# Editing a minibinder against a DUF3013 protein

The target is a DUF3013 domain-containing protein from Ligilactobacillus.

Target sequence: MKKQSLIDYLDDGVQNLDFDGTLAWNWLKHERAFELEMEFYVENQNGHKIIDLDDTESVEPIITFDDAILLYDQTKPFDFDQEDYLVTLGFNGKKGWTKGKTDAFLDVLQDTLDNGESDLLDFVSDDSIQTFNLKWDEVEFQKQLEARKDETQQLNYPKF

Starting binder: VREGLTNRERRAERRAEGGDRRYHHGLIVAADLTPEEIEEAKAEKREEVREQLEEQQRAQEEAQ

A model of the two together, with the target as the first chain:
Amino acid sequence: MKKQSLIDYLDDGVQNLDFDGTLAWNWLKHERAFELEMEFYVENQNGHKIIDLDDTESVEPIITFDDAILLYDQTKPFDFDQEDYLVTLGFNGKKGWTKGKTDAFLDVLQDTLDNGESDLLDFVSDDSIQTFNLKWDEVEFQKQLEARKDETQQLNYPKF
Amino acid sequence: VREGLTNRERRAERRAEGGDRRYHHGLIVAADLTPEEIEEAKAEKREEVREQLEEQQRAQEEAQ
């Protein structure tokens, strides 16, 4: 069995998720952080005019909704804005995460993506639905962490 | 896995270039809402993030 680093496990994990959009990890080496970029693509069938968090307006026939998740080294936090991310999660330096925590993250992420695709379609197709954003279920994440607390294999952050 | 700009920096570049307006970040709202309703939706999104951070901190403290 090969040892896997945290980022290798996460990269493999997101590649195996069931998602029609785009998932990509961005390694912020100076910050000792990983940023997951999530892109959803949807046909704007009714040509609704929309505005996003950055005040970008669009009536494009196909829109891209994007959001991000930050994993950061909590022993050397850099100055980031929580509001730029769906969720921010810490790891303890070189220790990284346990396999259990990483699997819990991937499970909740799959649900987040599934619900996001469904909600985004509802938003573009139903005029009574006036807002859309992704939802990270922190309560479910905590439940998954507890359920997997005996999966203690460490997935380390790459050497720095 | 790639190296590069943060999500914030990439968004800023897209806006500065003015070319790719298909990208919409974080929250989308119907443009026929009033400016006050739009700002309320943004504030609610920010509150969701704050509440989830507080829950994470509470759970971490209880685990110790």

All structures and outcomes here are computed predictions, plausible but untested by experiment.

## Round 1: K42->M + Q56->K

Q: Would the binder bind better or worse after K42->M + Q56->K?

A: Far worse, by prediction, so the starting design remains the parent. In the binder's second helix, M42 still touches target L53 but lacks the charge for lysine's salt bridge to target D55. K56 keeps a hydrogen bond to the target's T88 backbone but loses the one to E138. Either loss could matter.

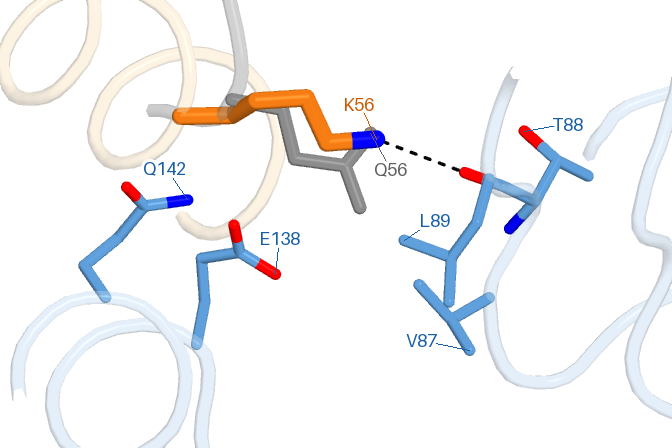
Q56->K near target T88 and E138, with the old side chain gray, the new one orange and target residues blue. Only one of the repeated predictions is pictured each time, with dashes for its possible hydrogen bonds; the discussion ignores those that don't recur across predictions.

## Round 2: R21->A + H24->I

Q: Is the effect of R21->A + H24->I on affinity positive, negative, or null?

A: Positive, as modelled, and both edits enter the parent. Binder loop residue R21 only grazes the target, whereas A21 rests against target S58 and gains a backbone hydrogen bond to it. In the first strand, I24 preserves backbone pairing with target T64 and D66. Its hydrophobic side chain may suit target I50 and I63 better than histidine, though neither edit is tested alone.

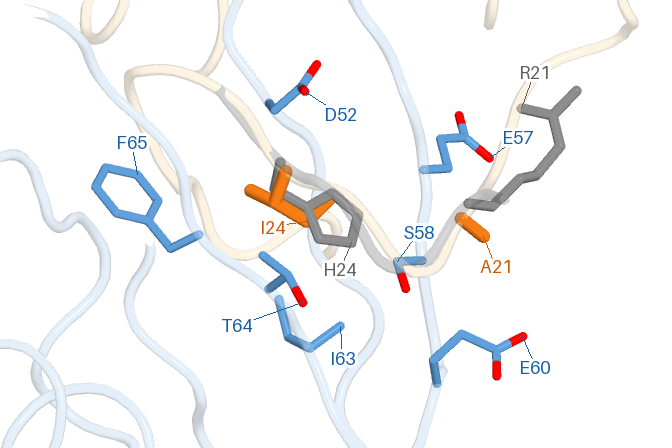
R21->A + H24->I beside target D52, S58, I63 and T64.

## Round 3: Q52->W + Q56->R

Q: Does Q52->W + Q56->R make this a weaker binder?

A: Yes, much weaker, by prediction. In the second helix, W52 touches target K135, abandoning V87, W136 and a hydrogen bond to the L86 backbone. R56 trades hydrogen bonds with target T88 and E138 for ones with Q82 and L86. These larger side chains may fit the patch poorly, and the parent stays.

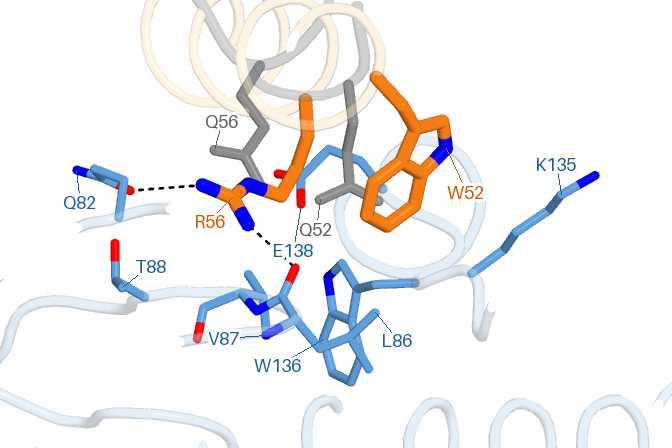
Q52->W + Q56->R near target V87, K135 and E138, with the parent overlaid on the new pose.

## Round 4: E3->I + V29->S

Q: Does E3->I + V29->S disrupt association with the target?

A: Yes, predicted association is severely disrupted, and both edits are dropped. Binder loop position 3 still touches target K29. In the second strand, however, S29 pairs its backbone with target Q130 instead of I51, and the pose shifts. Valine favors strand geometry more than serine, so it may help keep this segment aligned.

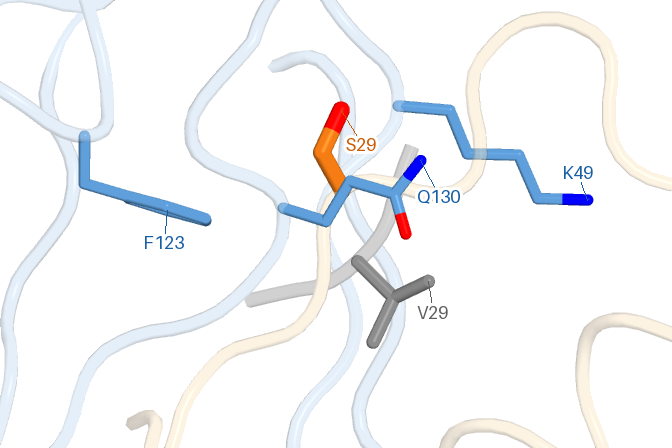
V29->S near target K49, F123 and Q130, with the parent overlaid on the new pose.

## Round 5: R2->H + Q52->V

Q: Is R2->H + Q52->V harmful or helpful?

A: Helpful, the prediction says, and this becomes the parent. In the binder's opening loop, H2 keeps backbone pairing with target W25 and W27 but stops touching N26. V52 gives up the hydrogen bond to target L86 and lies against V87 and E138. A compact hydrophobic residue may suit that spot, but the credit cannot be divided.

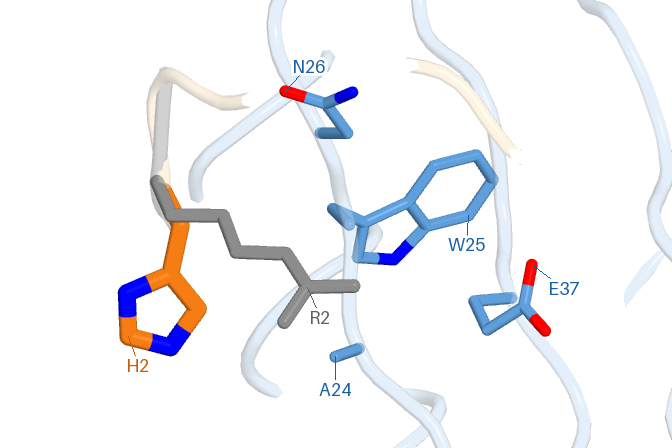
R2->H beside target A24, W25 and N26.

## Round 6: H2->N + E55->D

Q: Would the binder bind better or worse after H2->N + E55->D?

A: Worse, as computed, so the parent stands. Binder N2 retains the backbone pairing and adds contact with target N26. In the second helix, D55 touches target E138 but no longer V139, perhaps because aspartate is one carbon shorter than glutamate.

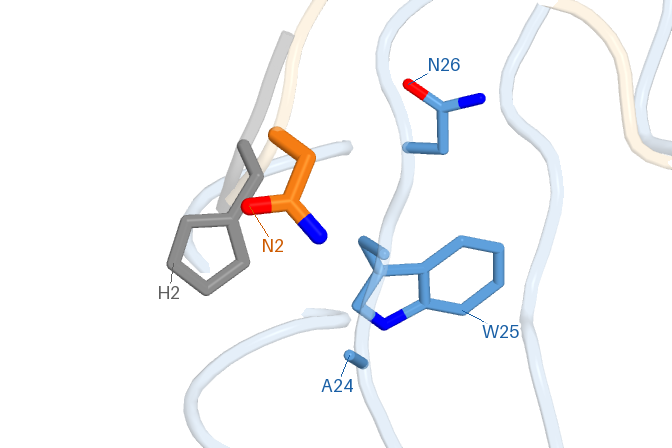
H2->N beside target A24, W25 and N26.

## Round 7: V49->S + L53->N

Q: Is the effect of V49->S + L53->N on affinity positive, negative, or null?

A: Negative, by prediction, and neither edit is kept. Both replace hydrophobic second-helix residues lying against target Q82. S49 nearly loses contact, while N53 gains hydrogen bonds to target T88 as binder Q56 loses its own. The new polar contacts may not repay the lost packing.

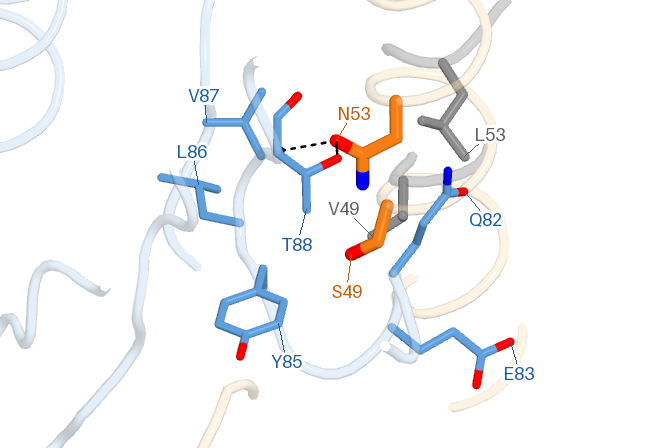
V49->S + L53->N near target Q82, Y85 and T88.

## Round 8: L27->Y + E55->R

Q: Does L27->Y + E55->R weaken binding?

A: Yes, predicted binding is far weaker, leaving the parent in place. In the loop between the binder's strands, Y27 keeps leucine's contacts with target L53 and N133 and adds a backbone hydrogen bond. R55 loses target V139, and binder H25 loses its bond to the target's D66 backbone. These modest changes do not readily explain so large a drop.

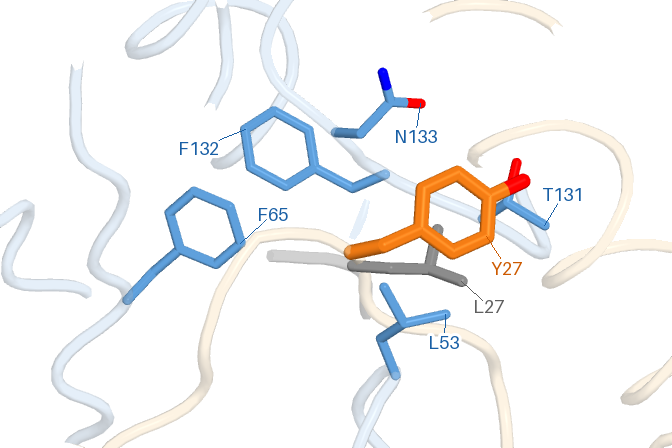
L27->Y among target L53, F65 and N133.

## Round 9: G4->S + R22->T

Q: Does G4->S + R22->T disrupt association?

A: Yes, modelled association suffers, and the edits are discarded. Both loop positions lose steady contact: position 4 with target N26, and position 22 with target E60 and T64. Binder V1 also leaves target I7, D11 and W27. Glycine may allow a backbone shape that seats the opening loop.

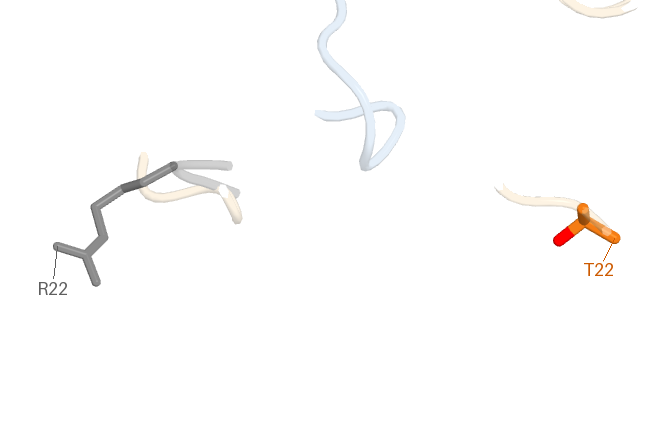
R22->T with the parent overlaid on the new pose and no target residue near enough to draw.

## Round 10: I28->W + K45->I

Q: Is I28->W + K45->I harmful or helpful?

A: Very harmful, by prediction, so the parent is retained. In the second strand, I28 sits among hydrophobic target residues I50, F65, F123 and F132. W28 reaches additional residues, but the binder's opening loop loses contacts, suggesting that the bulky ring disturbs the overall fit. In the second helix, I45 maintains contact with target N133.

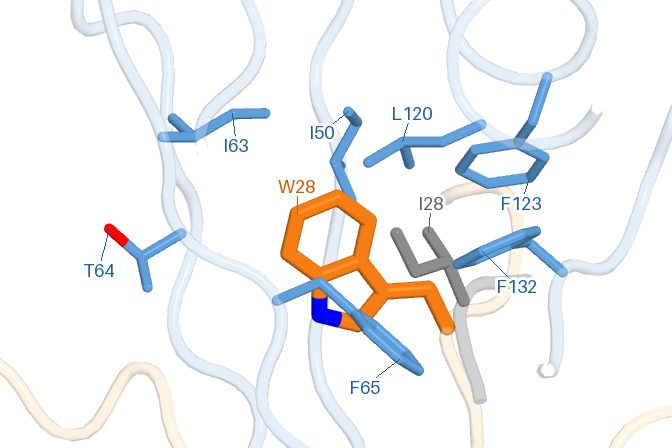
I28->W among target I50, F65, L120, F123 and F132.

## Round 11: A21->I + H25->K

Q: Would the binder bind better or worse after A21->I + H25->K?

A: Worse, as modelled, and neither edit carries forward. I21 loses alanine's hold on target S58. In the first strand, K25 keeps backbone bonds to target D52 and L53 but loses histidine's hydrogen bonds to D66. Geometry may matter more here than positive charge.

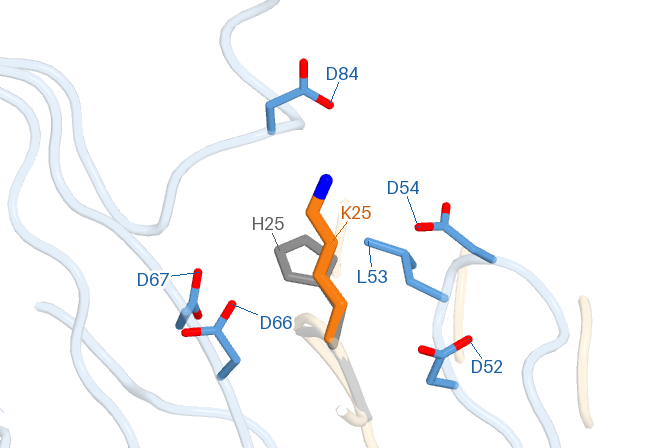
H25->K near target D52, L53 and D66.

## Round 12: R22->G + V49->A

Q: Is the effect of R22->G + V49->A on affinity positive, negative, or null?

A: Negative, as computed, so the parent is unchanged. G22 still pairs with the target's T64 backbone but loses E60, and its binder neighbor A21 leaves target S58. A49 no longer reaches target Q82. Trimming these side chains probably costs packing, and glycine may loosen the loop.

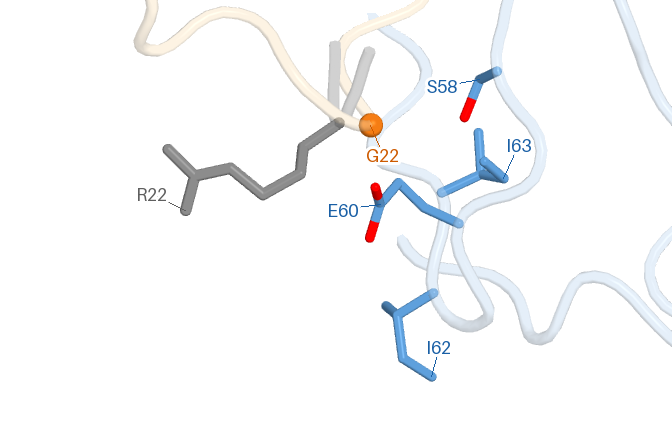
R22->G near target S58, E60 and I63.

## Round 13: N7->L + I24->Y

Q: Does N7->L + I24->Y make this a weaker binder?

A: Yes, it is expected to be weaker and is set aside. In the first helix, leucine cannot make N7's side-chain hydrogen bonds to target E37 and D66. Y24 preserves strand pairing but loses contact with target S58, as binder A21 loses its hydrogen bond there. Either change could be responsible.

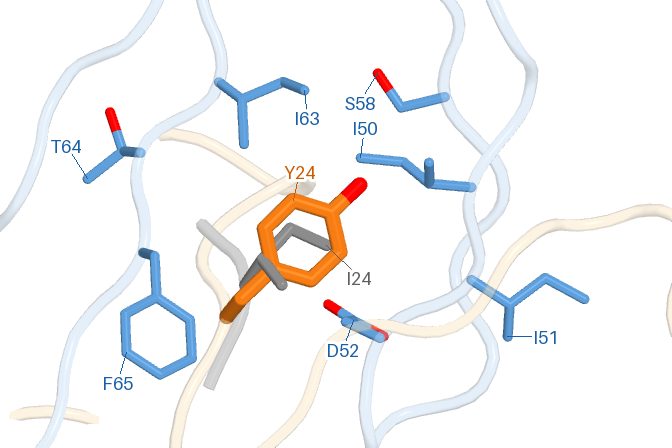
I24->Y among target I50, I51, D52, S58 and I63.

## Round 14: R14->A + E55->A

Q: Does R14->A + E55->A disrupt association?

A: Yes, disruption is predicted, and the parent stays. A14 removes a salt bridge from the first helix to target D66. A55 loses target V139, as aspartate and arginine do, hinting that glutamate fits this position particularly well.

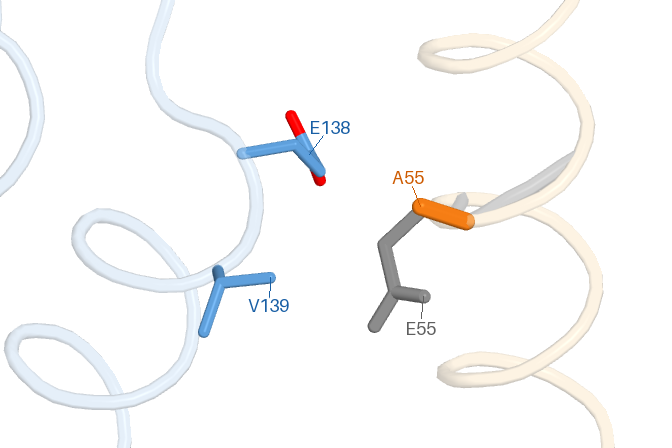
E55->A beside target E138 and V139.

## Round 15: I24->P + E48->I

Q: Is I24->P + E48->I harmful or helpful?

A: Very harmful, as modelled, and both are rejected. Proline lacks the backbone NH used in strand pairing, which probably explains why P24 loses its hold on target T64 and D66. In the second helix, I48 forfeits a hydrogen bond to target N133 and a salt bridge to K135.

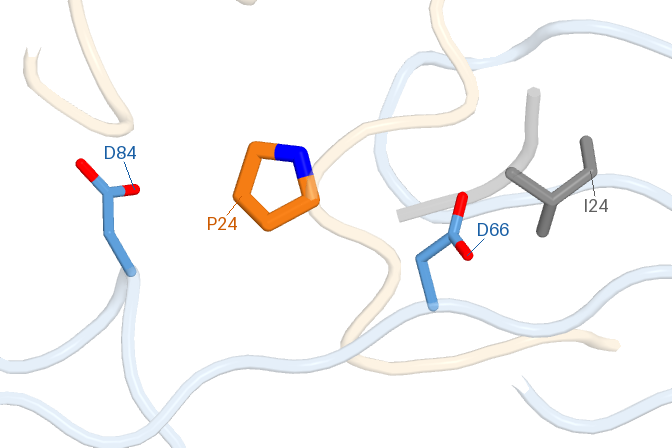
I24->P near target D66 and D84, with the parent overlaid on the new pose.

## Round 16: A21->L + A31->D

Q: Would the binder bind better or worse after A21->L + A31->D?

A: Worse, by prediction, so the parent remains. L21 keeps the backbone hydrogen bond to target S58 but no longer nestles against it. Just beyond the second strand, D31 stays paired with target K49 while exchanging I50 for I51. A charge may be unwelcome beside those hydrophobic residues.

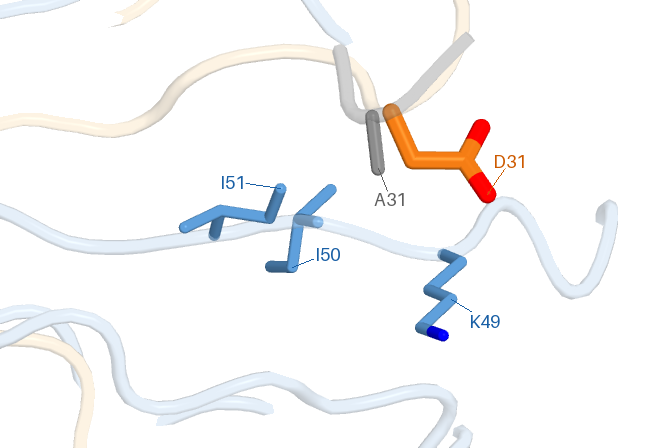
A31->D beside target K49, I50 and I51.

## The resulting design

The best design comes from round 5 and carries R2->H + R21->A + H24->I + Q52->V. It is predicted to be far better than the start, with a confidently modelled interface.

Final binder: VHEGLTNRERRAERRAEGGDARYIHGLIVAADLTPEEIEEAKAEKREEVREVLEEQQRAQEEAQ

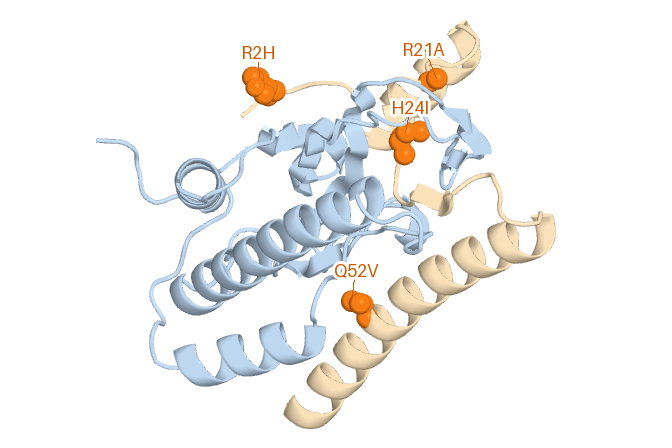
The final complex, with the target pale blue, the binder pale orange and the edited side chains as orange spheres.

## What this target wants

The predictions favor a binder whose backbone pairs with the target at binder position 2 and along much of positions 22 to 31. Because edits come in pairs, individual side-chain preferences are inferences. They point to a small alanine at 21, medium-sized hydrophobic isoleucines at 24 and 28, hydrogen-bonding histidine at 25 and strand-forming valine at 29.

Around this core, the favored binder meets acidic target residues with N7 and the arginines of its first helix, and pairs K42 with target D55 and E48 with target K135. Its second helix also offers hydrophobic V49, V52 and L53, followed by polar E55 and Q56.

The predictions discourage proline at binder position 24, serine at 29, bulky replacements at 21, 24, 27, 28 or 52, positive charge at 56, and edits that remove existing salt bridges.